# Binder design against a bacterial GRAM domain protein

The target is a bacterial GRAM domain-containing protein, or possibly one domain of it. Its site spans a hydrophobic N-terminal helix, an exposed strand edge and a cluster of basic residues.

Target sequence: MAKSILYHLFGFGKIPKRYRSDIEKEGVIFQDEGLAIVLRYRNFRAPNAYYGRKISLIVGSVVLTKNRFACYRGNIIPPVFEVPVEHKAFKAFDFSIDDKARLRVVIDAPAFQEGWKGTIDCRIPSENARKFLRFLTIAKP

Starting 88-residue minibinder: DEDDEDEYLDRLLVELLRRLARVAARRFSADGNKAKVRIGPYTVYIYVDADGVVHLEIVTDDDDDHTQITFHISLEEFERLLERLRAQ

Predicted starting complex, target first:
Amino acid sequence: MAKSILYHLFGFGKIPKRYRSDIEKEGVIFQDEGLAIVLRYRNFRAPNAYYGRKISLIVGSVVLTKNRFACYRGNIIPPVFEVPVEHKAFKAFDFSIDDKARLRVVIDAPAFQEGWKGTIDCRIPSENARKFLRFLTIAKP
Amino acid sequence: DEDDEDEYLDRLLVELLRRLARVAARRFSADGNKAKVRIGPYTVYIYVDADGVVHLEIVTDDDDDHTQITFHISLEEFERLLERLRAQ
Repeated sequence: MAKSILYHLFGFGKIPKRYRSDIEKEGVIFQDEGLAIVLRYRNFRAPNAYYGRKISLIVGSVVLTKNRFACYRGNIIPPVFEVPVEHKAFKAFDFSIDDKARLRVVIDAPAFQEGWKGTIDCRIPSENARKFLRFLTIAKP
Repeated sequence: DEDDEDEYLDRLLVELLRRLARVAARRFSADGNKAKVRIGPYTVYIYVDADGVVHLEIVTDDDDDHTQITFHISLEEFERLLERLRAQ
């Protein structure tokens, strides 16, 4: 069962209503919600954030449209990430499948912003992770 | 094994939330801008940031890394979650 216990009990981790109209207009390639997403920050540094080693537990959602790749954490702003598919940052994402068959997204912080450091390792436990990897490979030039 | 760790953390989060819903206010102490309570071998810090996001910071007794484990939830969702858990 790939869904979070908190999704089953409380419905947390849905795609936020504020994005749904835009996502539909863009053309949804894949989406999933209610996922027990785990982020691991390693030596991460940005102007207002510094994490040597941090684990963030998220009940959230993932979306790929013709225009964006995004990971939302319920109604919390900002999202974990939200990048246009044509952006340099999307091209720098490293996609794979891990030993638990989760979609793995490794995000290199310098690729987002000059002067940022470290990595974010995002594990997205969708039942369709291998299918999503195929779509991401096609979307990534 | 990160696979086993992540599965454990998901169950831990749910259990800590259930216990937090039943903790009497007098068991909390202040630590700067955070409320603090001990639940078993874990210390849970709670604060609400300027954007109305509740931060749960879970500190383990592991001496080696001081790895910070966090969970974020909106204040509105947190209040609803606690209300539901208290009614169980």

All structures and binding effects here are computed, not measured.

The binder's first helix runs from target Arg40 to Leu6, its fifth strand pairs with target Ile55 and Leu57, and its second helix covers target Phe10 and Phe12. Each variant makes swaps in the best binder so far, called the reference.

## 1. Asp6 and Gln68

Bearing Asp6→Glu and Gln68→Glu, the binder is predicted to bind less strongly. In the first helix, Asp6 forms salt bridges with target Arg40 and Arg102 and rests against Val38. Glutamate keeps only Arg102 and reaches Pro125, suggesting it is too long. Strand position 68 retains its backbone bond to target Ile55.

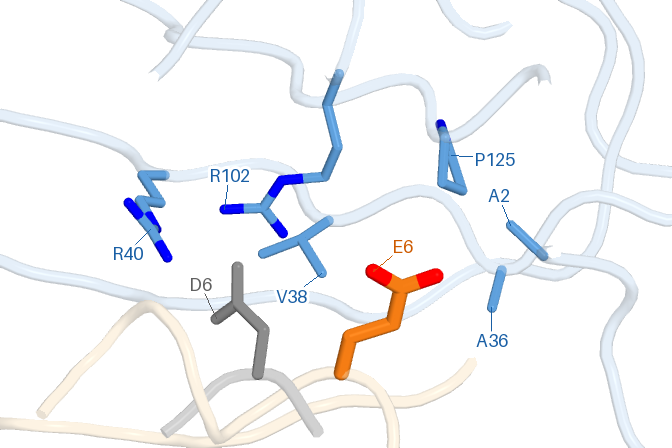
Asp6→Glu beside target Val38, Arg40, Arg102 and Pro125, with the old side chain gray, the new orange and target residues blue. Throughout, dashed lines are the polar contacts of just the one model drawn; some don't hold up in repeat predictions, and the text doesn't count them.

## 2. Thr67, Gln68 and Ile73

With Thr67→Asp, Gln68→Glu and Ile73→Val, modelled binding is much like the reference's. Along the strand, Asp67 gives up threonine's packing on target Ile55, Glu68 keeps its backbone bond, and Val73 still meets target Phe12. Glu68's apparent tolerance points to Glu6 as the first variant's liability.

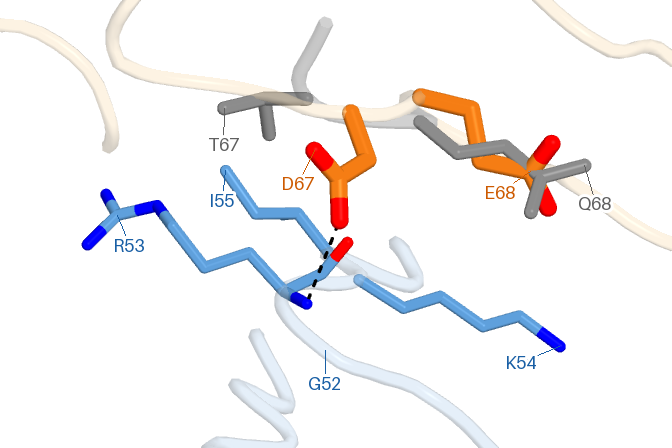
Gln68→Glu and Thr67→Asp near target Arg53, Lys54 and Ile55.

## 3. Ile69 and Ile73

Modelling Ile69→Val and Ile73→Val suggests essentially unchanged binding. Position 69 shifts from target Leu57 to Ile55, while 73 stays on Phe12. Valine remains hydrophobic and β-branched, which suits a strand.

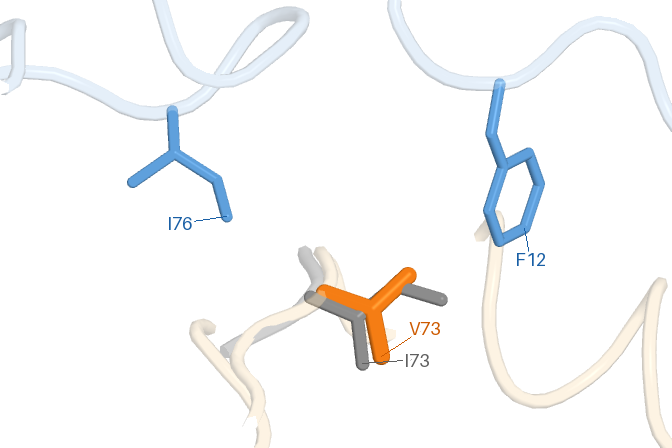
Ile73→Val beside target Phe12 and Ile76.

## 4. Asp6, Asp65 and Gln68

If tested, Asp6→Trp, Asp65→Gln and Gln68→Glu are expected to fall far behind the reference. The complex cannot be modelled reliably. Loop residue Asp65 only grazes target Arg53 in the reference, so the likelier cause is a bulky, uncharged ring replacing Asp6 between two target arginines.

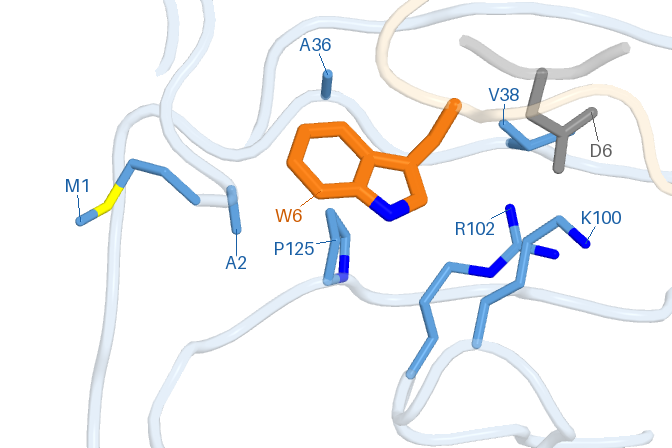
Asp6→Trp near target Val38, Lys100 and Arg102.

## 5. Leu9 and Ile69

The prediction for Leu9→Tyr with Ile69→Val is a loss in affinity. Tyr9, in the first helix, touches target Ile55 and Leu57 just as leucine does, so contacts explain little. Since Val69 appears tolerated in variant 3, tyrosine's bulk or hydroxyl is the suspect.

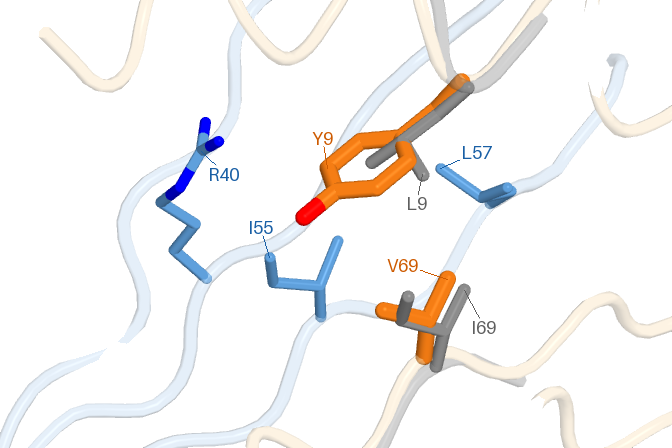
Leu9→Tyr and Ile69→Val near target Arg40, Ile55 and Leu57.

## 6. Glu2 and Leu9

The swaps are Glu2→Ser and Leu9→Glu, and the computed outcome is a steep decline. No dependable binding arrangement emerges. Serine cannot replace Glu2's salt bridges to target Arg42 and Arg123, and Glu9 would put charge against hydrophobic target Ile55 and Leu57. Either could be responsible.

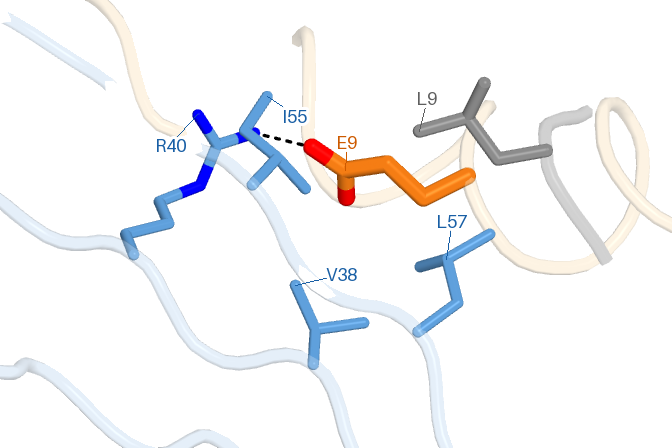
Leu9→Glu near target Val38, Arg40, Ile55 and Leu57.

## 7. Glu2, Gln68 and Leu81

Carrying Glu2→Tyr, Gln68→Asp and Leu81→Val, the binder is predicted to bind more weakly. Tyr2 loses both salt bridges and only brushes target Arg40. Asp68 keeps its backbone bond, and Val81, in the second helix, still meets target Phe10 and Phe12. The missing charge is a plausible cause.

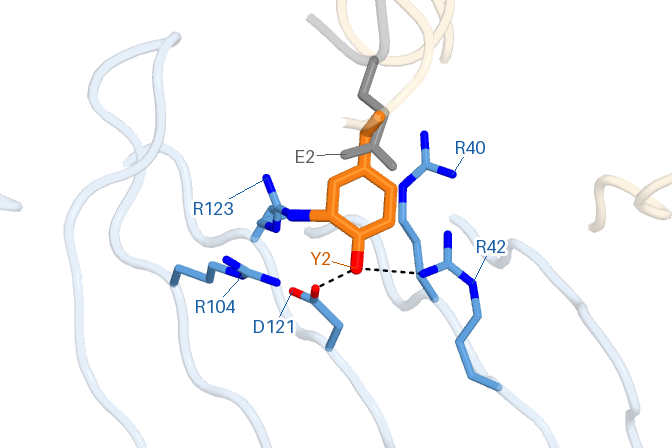
Glu2→Tyr near target Arg40, Arg42 and Arg123.

## 8. Asp6 and Leu13

With Asp6→Glu and Leu13→Ala, modelled binding is far looser. Placement on the target becomes uncertain. The drop exceeds that of variant 1, which also carries Glu6, suggesting that alanine cannot replace Leu13's packing between the first helix and target Leu57.

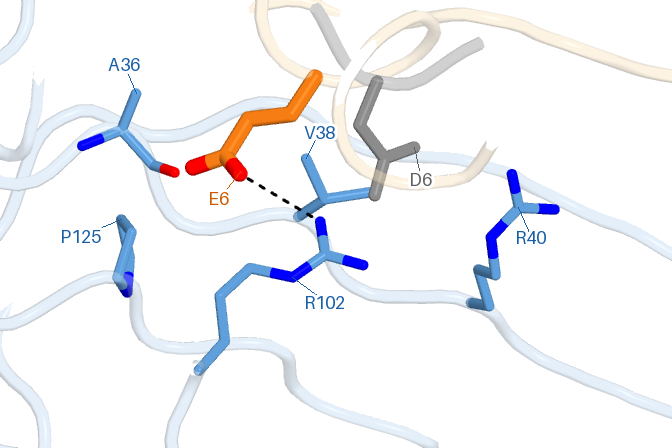
Asp6→Glu near target Val38, Arg40 and Arg102.

## 9. Ser74 and Glu77

Modelling Ser74→Met and Glu77→Tyr suggests better binding. At the strand's end, methionine packs against target Ile76, which serine scarcely reaches. In the second helix, Tyr77 trades glutamate's contact with target Phe12 for a hydrogen bond to Asn75. Either may outweigh the lost bond between binder His72 and target Arg73. Both swaps enter the reference.

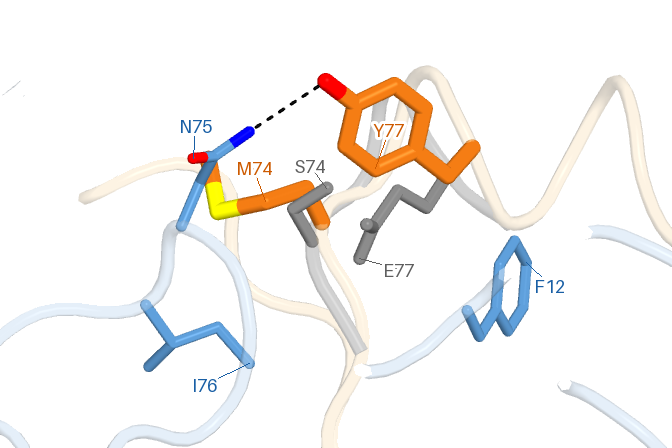
Glu77→Tyr and Ser74→Met beside target Phe12, Asn75 and Ile76.

## 10. His72 and Ile73

His72→Leu with Ile73→Val is expected to finish well behind the new reference. Either residue at 72 only grazes target Arg73 and Ile76, and Val73 keeps Phe12. However, binder Leu9 and Ile69 both leave target Leu57. Given Val73's earlier tolerance, Leu72 may be shifting the strand.

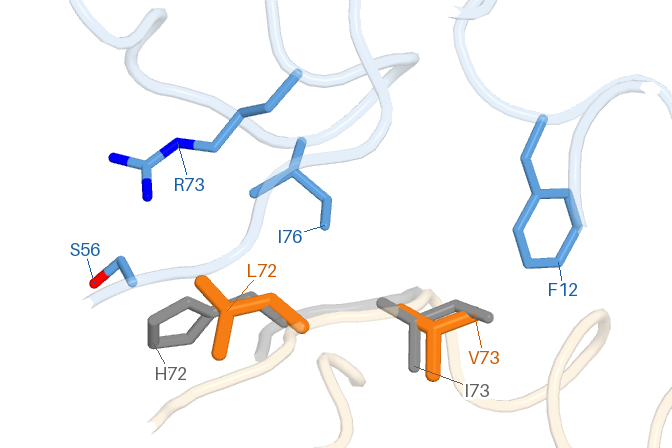
Ile73→Val and His72→Leu near target Phe12, Ser56, Arg73 and Ile76.

## 11. Glu2 and Ile73

For Glu2→Arg with Ile73→His, the forecast is a large loss in affinity. The model finds no convincing complex. Arg2 would face target Arg40, Arg42 and Arg53, all partners of the reference's glutamate, inviting repulsion. Histidine also brings polarity against target Phe12, so blame cannot be separated.

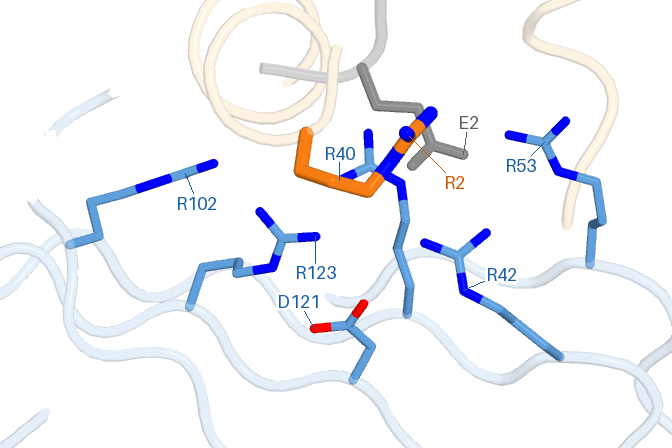
Arg2 from Glu2→Arg, laid onto the earlier design's pose, near target Arg40, Arg42 and Arg53.

## 12. Ile73 and Leu81

Next come Ile73→Leu and Leu81→Ile, and predicted binding declines sharply. Both still touch target Phe12, and 81 keeps Phe10, but binder Leu9 and Ile69 again leave target Leu57. Altered branching may disturb packing across the interface.

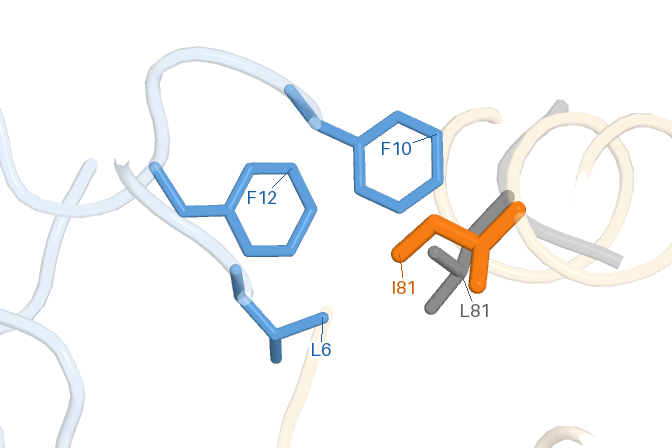
Leu81→Ile beside target Leu6, Phe10 and Phe12.

## 13. Leu9 and Tyr77

Bearing Leu9→Ala and Tyr77→Trp, the binder is predicted to bind much less strongly. Ala9 still touches target Leu57, though it offers less surface. Trp77 loses tyrosine's hydrogen bond and only skims target Asn75 and Phe12. Both changes could contribute.

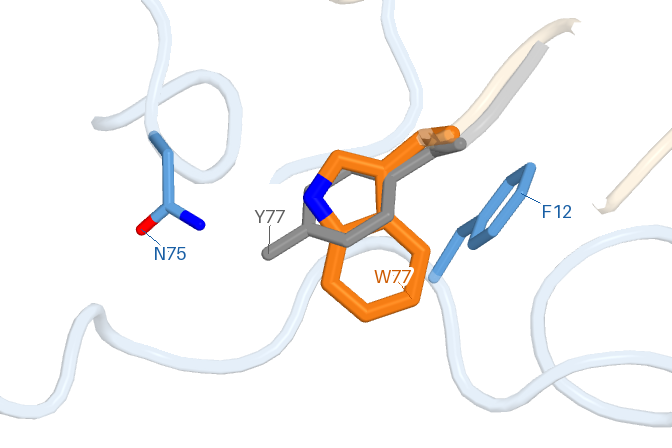
Tyr77→Trp near target Phe12 and Asn75.

## 14. Glu5 and Phe71

With Glu5→Asp and Phe71→Trp, modelled binding stays about level. The shorter Asp5 loses the first helix's Glu5 salt bridge to target Arg40, while Trp71 preserves the strand's packing on target Leu6 and Leu57. That bridge may be dispensable, with room at 71 for a larger ring.

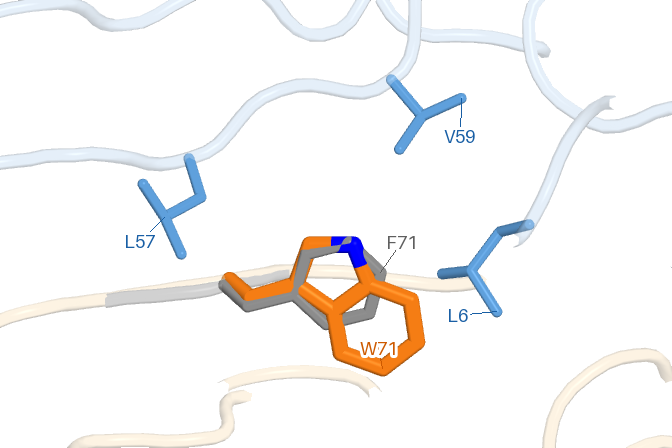
Phe71→Trp beside target Leu6, Leu57 and Val59.

## 15. Arg11, Asp51 and His66

Modelling Arg11→Glu, Asp51→Asn and His66→Asp suggests stronger binding. Loop residue His66 hardly reaches target Arg53, whereas Asp66 hydrogen-bonds to its backbone and to Tyr50 and packs against Gly52, apparently extending the strand pairing. Glu11 settles against target Ile5, which arginine only brushes, and position 51 makes no lasting contact either way. Asp66 looks most influential, though it is not isolated. All three enter the reference.

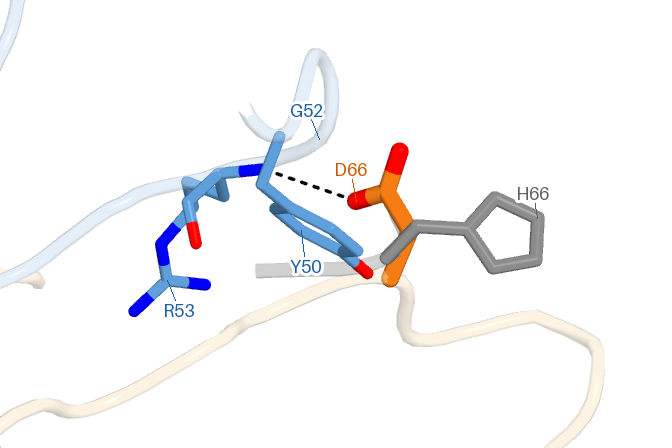
His66→Asp beside target Tyr50, Gly52 and Arg53.

## 16. Leu9, Asp10 and Thr67

Leu9→Phe, Asp10→Phe and Thr67→Asp are expected to land far behind the updated reference. In the first helix, Asp10 hydrogen-bonds to target Ser4 and the Ile5 backbone. Phenylalanine loses both bonds and lies against target Ala36, Ile37, Val38 and Leu57. Phe9 moves from target Val38 to Ile55, keeping Leu57. Asp67 exchanges its hydrogen bond to target Arg53 for a salt bridge and leaves Ile55. Adjacent rings may crowd the interface.

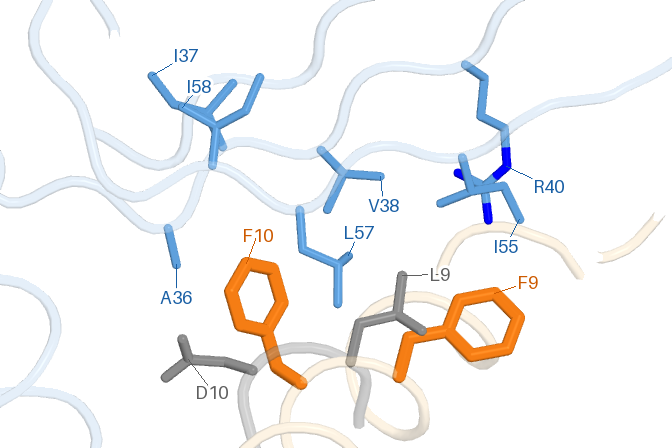
Asp10→Phe and Leu9→Phe near target Ala36, Val38, Ile55 and Leu57.

## 17. Asp4 and Asp10

The prediction for Asp4→Glu with Asp10→Phe is reduced affinity. Near the binder's N-terminus, Glu4 drops aspartate's salt bridge to target Lys100. Phenylalanine at 10 again trades hydrogen bonds for packing, which apparently does not compensate for the combined polar losses.

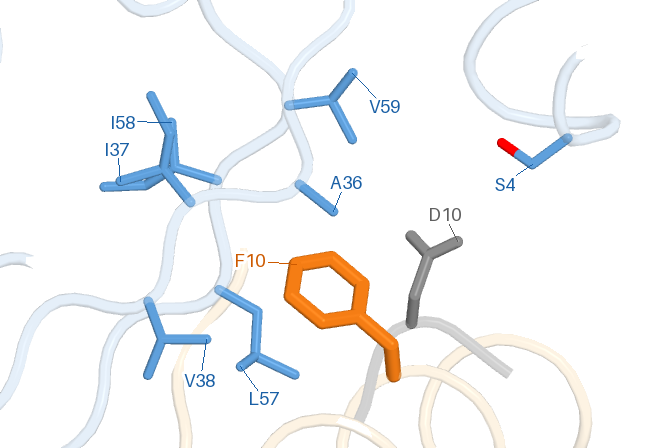
Asp10→Phe near target Ser4, Ala36, Val38 and Leu57.

## The overall best design

Variant 15 is the best, carrying Arg11→Glu, Asp51→Asn, His66→Asp, Ser74→Met and Glu77→Tyr. It is predicted to bind far better than the start, with a confidently modelled interface.

Final sequence: DEDDEDEYLDELLVELLRRLARVAARRFSADGNKAKVRIGPYTVYIYVDANGVVHLEIVTDDDDDDTQITFHIMLEYFERLLERLRAQ

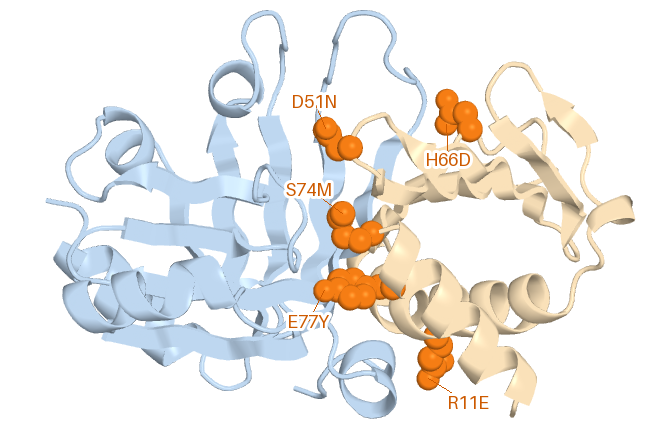
The final complex, with the target pale blue, the binder pale orange and side chains that differ from the start as orange spheres.

## What the target wants

The predictions favor an acidic start to the binder's first helix: Glu2 facing target Arg40 and Arg42, Asp6 between target Arg40 and Arg102, and Asp10 bonding to target Ser4 and Ile5. Binder positions 9 and 13 favor leucine against target Leu57.

They also favor backbone pairing with target Arg53, Ile55 and Leu57 through binder Asp66, Gln68 and Thr70. Hydrophobic side chains belong at binder positions 69, 71, 73 and 81, covering target Ile55, Leu6, Phe12 and Phe10. Valine at 69 or 73 and tryptophan at 71 appear tolerated. Binder Met74 and Tyr77 together extend the interface to target Ile76 and Asn75.

The models argue against removing the negative charge at binder position 2, enlarging Asp6 or Asp10, replacing Leu9, shrinking Leu13, placing leucine at 72, or combining Leu73 with Ile81. Every variant contains several swaps, so these individual preferences remain inferences.